# Changes to an antibody Fv against a nucleotidyltransferase domain protein

The target is a bacterial polymerase beta nucleotidyltransferase domain-containing protein.

Target sequence: MVDKKIVAKVKFFIHKLEKSGLDISSAYFYGSCVSGNAKSHSDIDVAIISKGFTGDIAKDIKTILPALKEADSKIETVRFRPDDFRDENPLVWEIKNKGVRVF

Starting Fv, with its heavy (HC) and light (LC) chains each numbered sequentially: VH: QVQLKESGPGLVAPSQSLSITCTVSGFSLTSSVVNWIRQPPGKGLEWLGMITDGGSTYYNSALKSRLSITKDNSKSQVFLKMNSLQTDDTARYYCARIHDGYYDPLKFDYWGQGTLVTVSA VL: DIQMTQTTSSLSASLGDRVTISCRASHDIDYLLNWYQQKPDGTLKLLIYYAFRLASGVPSRFSGSGSGTDYSLTISNLEQEDVATYFCQQVDSTPTTFGGGTKLEIK

Here is the predicted structure of the unmutated complex.
Amino acid sequence: MVDKKIVAKVKFFIHKLEKSGLDISSAYFYGSCVSGNAKSHSDIDVAIISKGFTGDIAKDIKTILPALKEADSKIETVRFRPDDFRDENPLVWEIKNKGVRVF
Amino acid sequence: QVQLKESGPGLVAPSQSLSITCTVSGFSLTSSVVNWIRQPPGKGLEWLGMITDGGSTYYNSALKSRLSITKDNSKSQVFLKMNSLQTDDTARYYCARIHDGYYDPLKFDYWGQGTLVTVSA
Amino acid sequence: DIQMTQTTSSLSASLGDRVTISCRASHDIDYLLNWYQQKPDGTLKLLIYYAFRLASGVPSRFSGSGSGTDYSLTISNLEQEDVATYFCQQVDSTPTTFGGGTKLEIK
């Protein structure tokens, strides 16, 4: 179960990403905020799946940074193209099986 | 607890080769990227190169002909070798980690204390 | 290569002051900028990444701002432990490059 304040922050962030033109297929919480180990200063781990990501890490980080700055939160992202969001990747398996979908 | 520690020769003669070892603990070299950075006394920082989690290497083009970075994942060690040393290679040499080399390769979150290498006749 | 410039090489301030350290990139780096603190013993610590994001364990009196080519590190309520040299680093392109540093002293 994810804290309502954290959910609100991430939904705001996702809204800003969509407003900027990013086509988001899905988004998930994972890591400590879904395991119940989160502290008030802990990062909020969010996976974002979008065909708008290029696979170039620097370019894809640049795509999200204006929205991240507006969210003014401790959101940490991992970014996937849909074709790369596959169970063969151990992190993807964790996200799909232990994560909480937010979008 | 994440730690990096550099171990080097201290004093080296000109024209000789430098070898420095970065020993890491608290994380795996198979999931992190390690960078080498140096700082001449009283001067700024210069990136030398890196070795990725998968073992690929990238070098500062100004120094590429003299540099070699390797690692041994099982020993938790990263190695820097630099040939043809000159006195202006005198510097403190650091290794530094990129936290998540695959998904967030842009932040150098932990640094070793650095080891001073003096190149003098 | 992207050149990073910190035009102020040394800065003196009093305890409790607010100080701002500037960094300029030769090219637009779109927030891909880190800030580091180097203590007098030579140890380095990441303070800020993405130009504005505070690194884990860093006091909230540190903050980063800027965009494009112009970036700043602000230290509010200056403390004795903040005596250090501060470096910016661009991580937009290889080779990653650093500013020349700004040494902060307490007067």

All structures and binding outcomes described here are computed predictions, not measurements.

Mutant 1. Does LC R53G leave the predicted affinity of the binder intact? Result: No, predicted affinity drops sharply. In CDR-L2, LC Arg53 rests against target Leu68, Ser73 and Lys74, hydrogen-bonds to the backbone of Ser73 and Ile75, and forms a salt bridge with Glu76. Glycine has no side chain to do any of this and may also loosen the loop. The mutant has no reliably modelled binding position and is set aside.

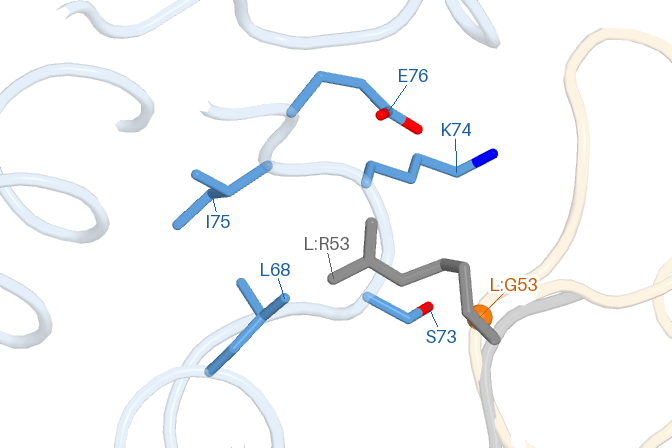
LC R53G beside target Leu68 and Ser73 to Glu76, with the old side chain in gray, the new residue in orange and target residues in blue. Dashes in these pictures mark polar contacts in a single prediction; the text follows the consensus of the predictions, so the two can differ.

Mutant 2. Does LC R53M confer improved recognition of the target? Result: No; predicted recognition is about the same, so arginine stays. Methionine gives up the salt bridge, the backbone hydrogen bonds and the contact with target Lys74, but still lies against Leu68 and Ser73. Elsewhere, HC Leu106 gains target Ala58 and LC Tyr50 loses target Leu68. A long, flexible side chain appears to be enough here, even without a charge.

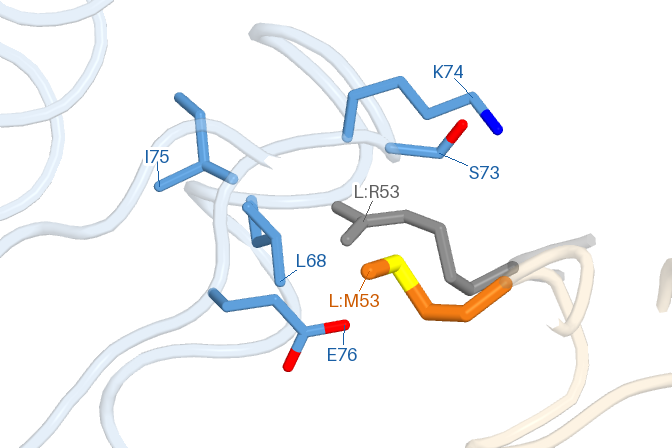
LC R53M with target Leu68, Ser73, Lys74, Ile75 and Glu76.

Mutant 3. Is the HC Y103W mutant a poorer binder than the best design so far? Result: Yes, it is predicted to be poorer, and tyrosine stays. In CDR-H3, HC Tyr103 sits against target Val78, Phe80 and Leu91, with a backbone hydrogen bond to Arg79 and a further hydrogen bond to Asn89. Tryptophan loses Phe80 and Asn89, while contact with target Ile61 passes from HC Leu106 to HC Pro105. The site seems to suit tyrosine's smaller ring and polar tip.

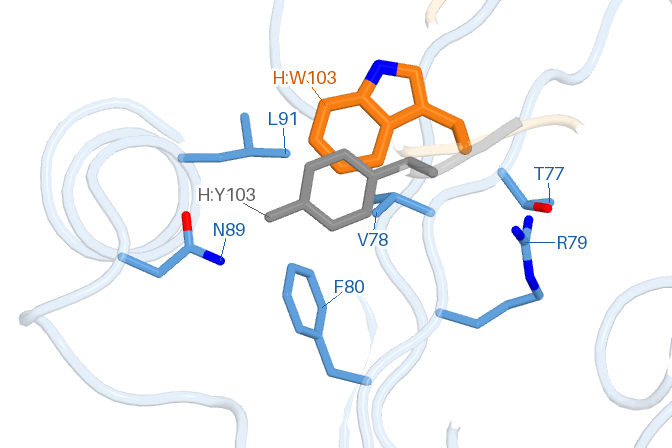
HC Y103W with target Val78, Arg79, Phe80, Asn89 and Leu91.

Mutant 4. Does LC D30Y/L32F/Y50I make this a better or a worse binder? Result: A far worse binder in the prediction, so none of the changes is kept. In CDR-L1, LC Asp30 and Leu32 both touch target Lys62, the aspartate forming a salt bridge. In CDR-L2, LC Tyr50 covers target Ile61, Leu65 and Leu68. The mutant cannot be placed with confidence. Lost charge pairing and altered packing along this helix are both plausible causes, but their effects cannot be separated.

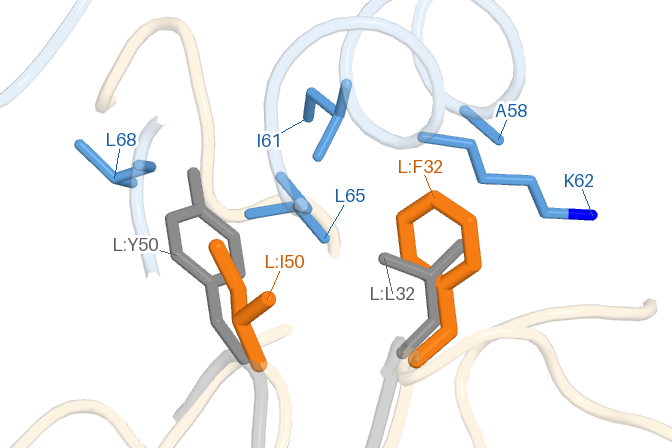
LC L32F/Y50I laid onto the earlier design's pose, with target Ala58, Ile61, Lys62, Leu65 and Leu68.

Mutant 5. Is complex formation favoured or disfavoured by HC L106V with LC L32D/F52D? Result: It is predicted to be strongly disfavoured, and the mutant is dropped. Beforehand, HC Leu106 meets target Ile61, LC Leu32 meets target Lys62, and LC Phe52 spans target Leu65, Leu68 and Lys69. Afterwards, no dependable arrangement emerges. Burying carboxylates against a largely nonpolar helix face is probably costly, though this mutant alone cannot assign the blame.

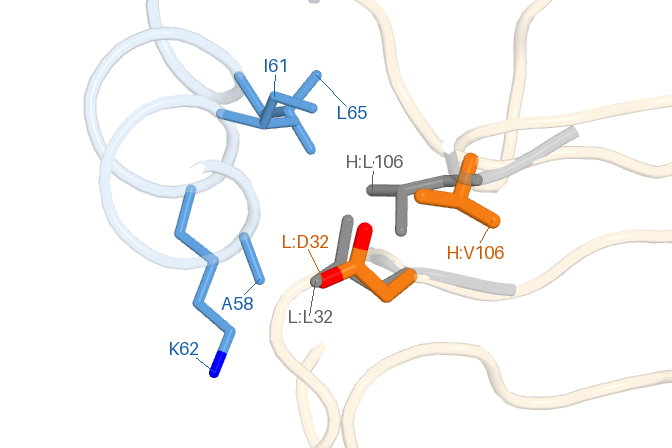
LC L32D and HC L106V laid onto the earlier design's pose, with target Ala58, Ile61, Lys62 and Leu65.

Mutant 6. Does LC L32D alone leave affinity intact? Result: No, computed affinity falls steeply, and leucine stays. LC Leu32 leans on target Lys62, so aspartate might seem to offer a salt bridge, yet the mutant has no well-defined binding mode. Much of a lysine side chain is hydrocarbon, and leucine probably suits that stretch. This change could by itself account for the outcome of mutant 5, although the other changes there need not be harmless.

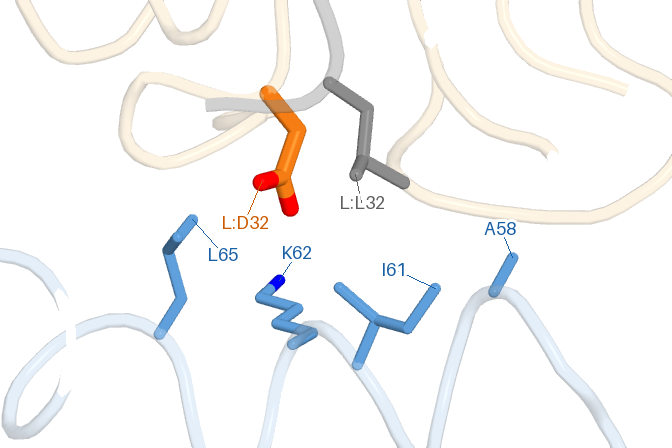
LC L32D with target Ala58, Ile61, Lys62 and Leu65.

Mutant 7. Does LC R53Q improve recognition of the target? Result: No; modelled recognition is essentially unaffected, and arginine is retained. Glutamine keeps the contact with target Leu68 and the hydrogen bonds to the Ser73 and Ile75 backbone, but loses the Glu76 salt bridge and the packing against Ser73 and Lys74. HC Leu106 again gains target Ala58, and LC Tyr50 loses target Leu68. Arginine, methionine and glutamine all reach Leu68, which suggests that filling this space matters more than charge.

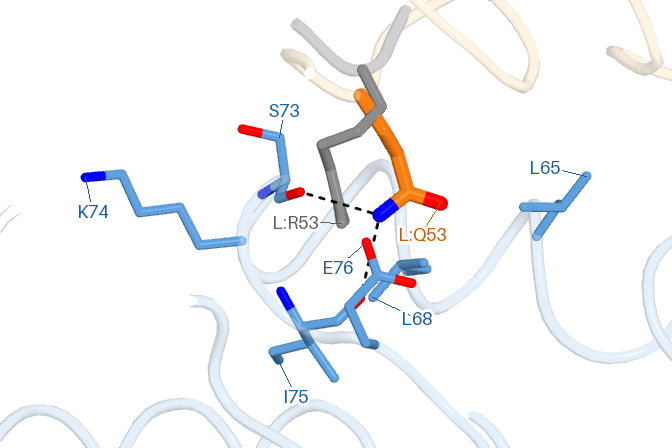
LC R53Q with target Leu65, Leu68 and Ser73 to Glu76.

Mutant 8. Is the mutant combining HC Y103V/P105I with LC F52E a poorer binder than the best design so far? Result: Yes, it is expected to be much poorer and is not kept. It removes the HC Tyr103 ring from target Val78, Phe80 and Leu91, replaces the rigid HC Pro105 beside target Ile57, and puts a charge where LC Phe52 covered target Leu65 and Leu68. Its new contacts are too uncertain to describe. Lost nonpolar packing is a likely cause, but no single change is isolated.

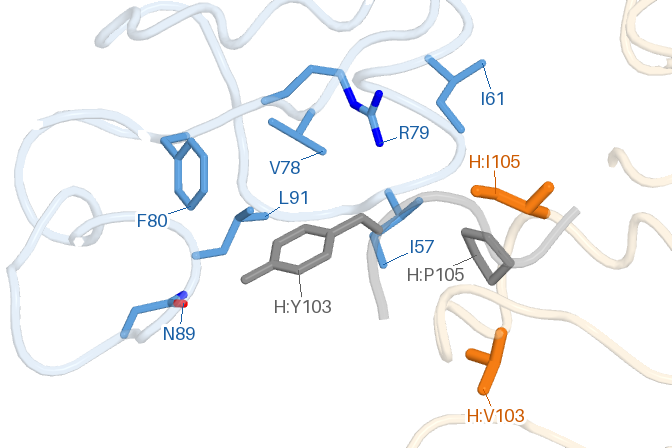
HC Y103V/P105I laid onto the earlier design's pose, with target Ile57, Ile61, Val78, Phe80, Asn89 and Leu91.

Mutant 9. Does LC Y31V turn the design into a better or a worse binder? Result: A much worse binder, as modelled, so tyrosine stays. In CDR-L1, LC Tyr31 lies across target Leu65 and Lys69, one helical turn apart. With valine, the Fv finds no convincing position on the target. A short, branched side chain probably cannot span the surface that the flat ring covers.

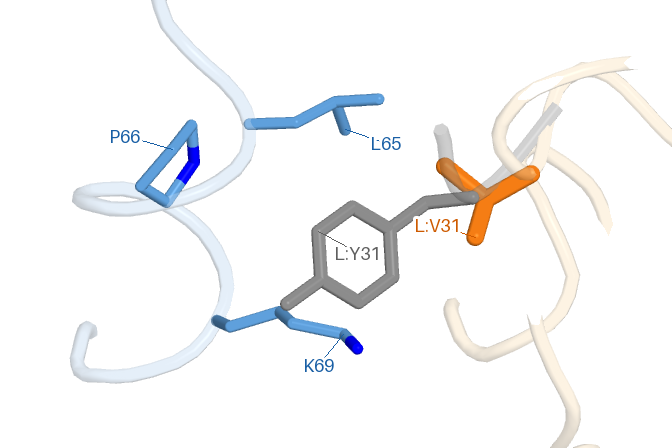
LC Y31V with target Leu65, Pro66 and Lys69.

Mutant 10. Is complex formation favoured or disfavoured by HC Y102A with LC L32I/Y49I? Result: Heavily disfavoured in the prediction, and the changes are discarded. HC Tyr102 only grazes target Ile57, whereas LC Leu32 contacts target Lys62, and the framework residue LC Tyr49 both touches and hydrogen-bonds to target Glu76. Isoleucine cannot supply that hydrogen bond, and at LC position 32 it branches closer to the backbone than leucine. With no trustworthy mutant complex, the share of each change remains unknown.

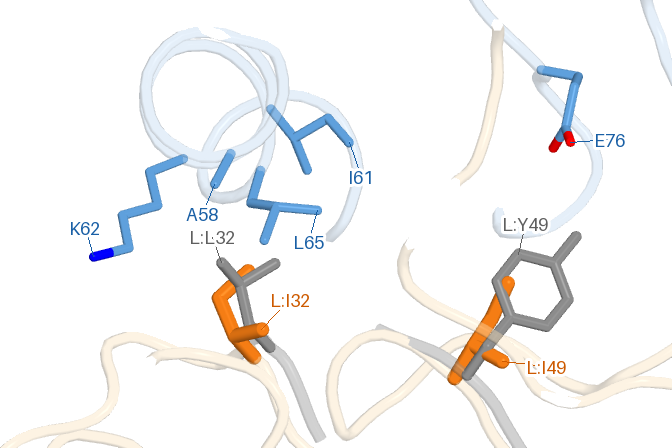
LC L32I/Y49I with target Ala58, Ile61, Lys62, Leu65 and Glu76.

Mutant 11. Does HC D53S/Y102K/F108Y leave affinity unchanged? Result: No, predicted affinity actually increases, and this becomes the best design so far, with all three changes carried forward. HC position 53 in CDR-H2 and HC position 108 in CDR-H3 make no consistent contact with the target before or after. HC Lys102 brushes target Ile57, as the tyrosine did, and now also Asn89. These contacts do not explain the gain, and no one change can take the credit.

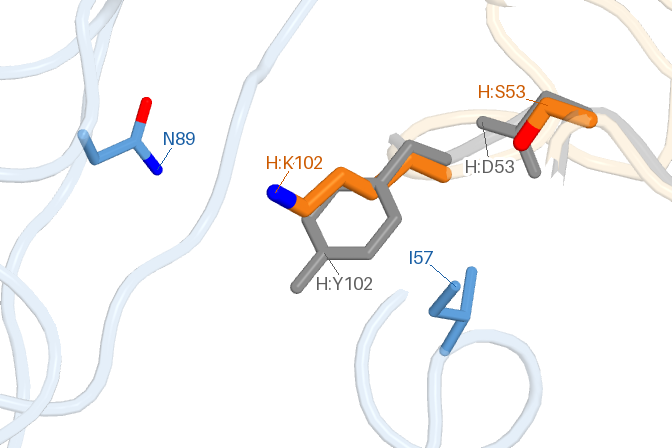
HC D53S/Y102K with target Ile57 and Asn89.

Mutant 12. Does HC Y103W with LC L32W/R53W confer improved recognition? Result: No, predicted recognition worsens greatly, so mutant 11 stands. Tryptophans replace HC Tyr103 at target Val78, Phe80 and Leu91, LC Leu32 at target Lys62, and LC Arg53 at target Leu68 and Glu76. No clear docking geometry results. Crowding by the bulky rings is a reasonable guess. HC Y103W was already unfavourable in the starting design, but neither LC change is isolated.

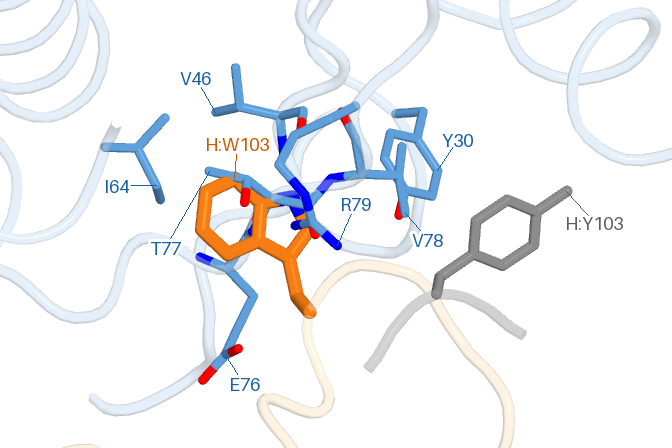
HC Y103W laid onto the earlier design's pose, with target Tyr30, Val46, Ile64 and Glu76 to Arg79.

Mutant 13. Is the HC G101S mutant a poorer binder than the best design so far? Result: No, it is predicted to be roughly equivalent, and glycine stays. In CDR-H3, HC Gly101 makes only glancing contact with target Ile57, and serine makes no lasting contact at all. LC Leu32 also picks up target Ala58. The loop seems to tolerate a small side chain at this peripheral position.

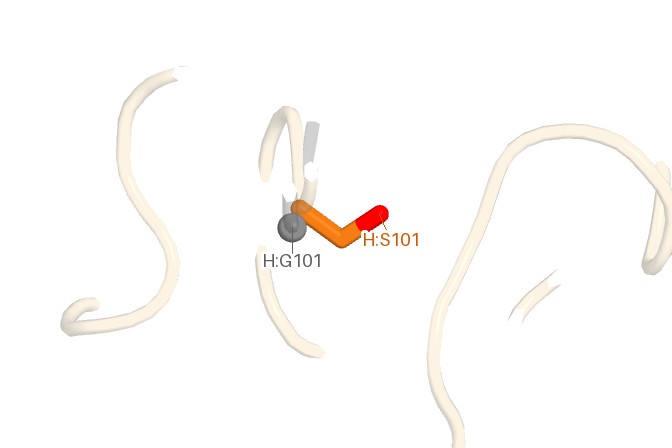
HC G101S, with no target residue close enough to be drawn.

Mutant 14. Would you judge that LC D92L gives a better or a worse binder? Result: A far worse binder by prediction, so aspartate stays. In CDR-L3, LC Asp92 forms a salt bridge with target Lys62, whereas leucine merely skims target Ala58. LC Leu32 also loses Lys62, LC Tyr31 loses target Lys69, and LC Arg53 trades packing against target Lys74 for Ser73. The charge pair may help hold the lysine, and the neighbouring LC loops, in position.

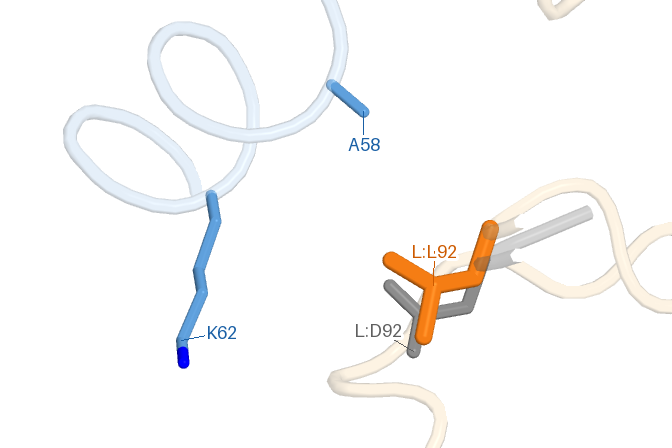
LC D92L with target Ala58 and Lys62.

Mutant 15. Is complex formation favoured or disfavoured by HC L106Y? Result: Favoured, as computed, and this becomes the best design so far. In CDR-H3, HC Leu106 touched only target Ile61. Tyrosine keeps that contact, extends to Ile57 and hydrogen-bonds to the backbone of Ala58. The gain probably comes from a ring that covers more of the nonpolar helix surface while its hydroxyl finds a polar partner.

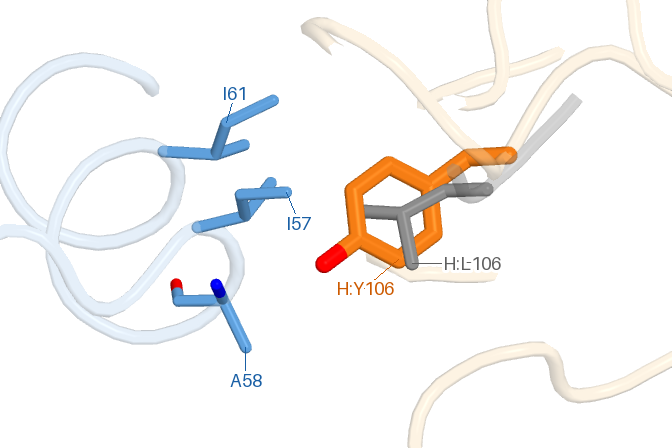
HC L106Y with target Ile57, Ala58 and Ile61.

Mutant 16. Does LC L32T leave affinity intact? Result: No, expected affinity drops a long way, and leucine stays. Threonine still touches target Lys62, but other contacts shift. HC Pro105 and Tyr106 gain packing against target Ala58, and LC Tyr31 gains target Pro66, while HC Tyr103 loses target Phe80 and its hydrogen bond to Asn89. The smaller, more polar residue may let the Fv settle differently, at the expense of contacts made by the other chain.

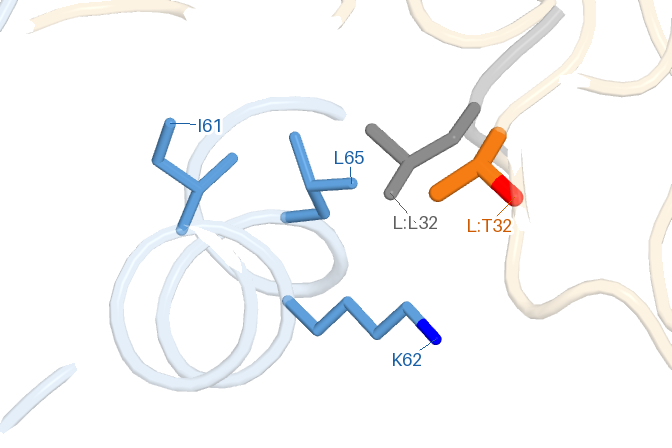
LC L32T with target Ile61, Lys62 and Leu65.

The best design overall is mutant 15, which carries HC D53S/Y102K/L106Y/F108Y with an unchanged LC and is predicted to bind far better than the starting Fv. Its interface is modelled with confidence.

Final sequence: VH: QVQLKESGPGLVAPSQSLSITCTVSGFSLTSSVVNWIRQPPGKGLEWLGMITSGGSTYYNSALKSRLSITKDNSKSQVFLKMNSLQTDDTARYYCARIHDGKYDPYKYDYWGQGTLVTVSA VL: DIQMTQTTSSLSASLGDRVTISCRASHDIDYLLNWYQQKPDGTLKLLIYYAFRLASGVPSRFSGSGSGTDYSLTISNLEQEDVATYFCQQVDSTPTTFGGGTKLEIK

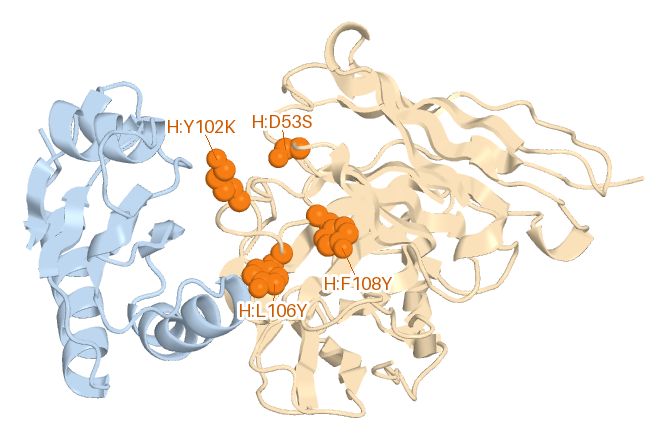
The whole final complex, with the target in pale blue, the binder in pale orange and the side chains that differ from the start as orange spheres.

Against this target, the predictions favour aromatic side chains along the helical face from Ile57 to Lys69. HC Tyr106 covers target Ile57 and Ile61 and bonds to the Ala58 backbone, while LC Tyr31, Tyr50 and Phe52 together cover target Leu65, Leu68 and Lys69. At HC position 103, tyrosine is preferred to tryptophan, reaching target Phe80 and Asn89 as well as Val78 and Leu91.

Around target Lys62, the predictions favour both charge pairing and nonpolar packing, supplied by LC Asp92 and Leu32. LC Asp30 also pairs with this lysine, though it was never changed alone. Target Glu76 is met by HC Lys107, LC Tyr49 and LC Arg53, but LC position 53 seems mainly to need a long, flexible side chain that reaches target Leu68, and methionine or glutamine serves about as well.

The single changes to avoid, as modelled, are glycine at LC 53, valine at LC 31, aspartate or threonine at LC 32, leucine at LC 92 and tryptophan at HC 103. Every mutant that replaces several firmly contacting residues at once is also predicted to bind far worse.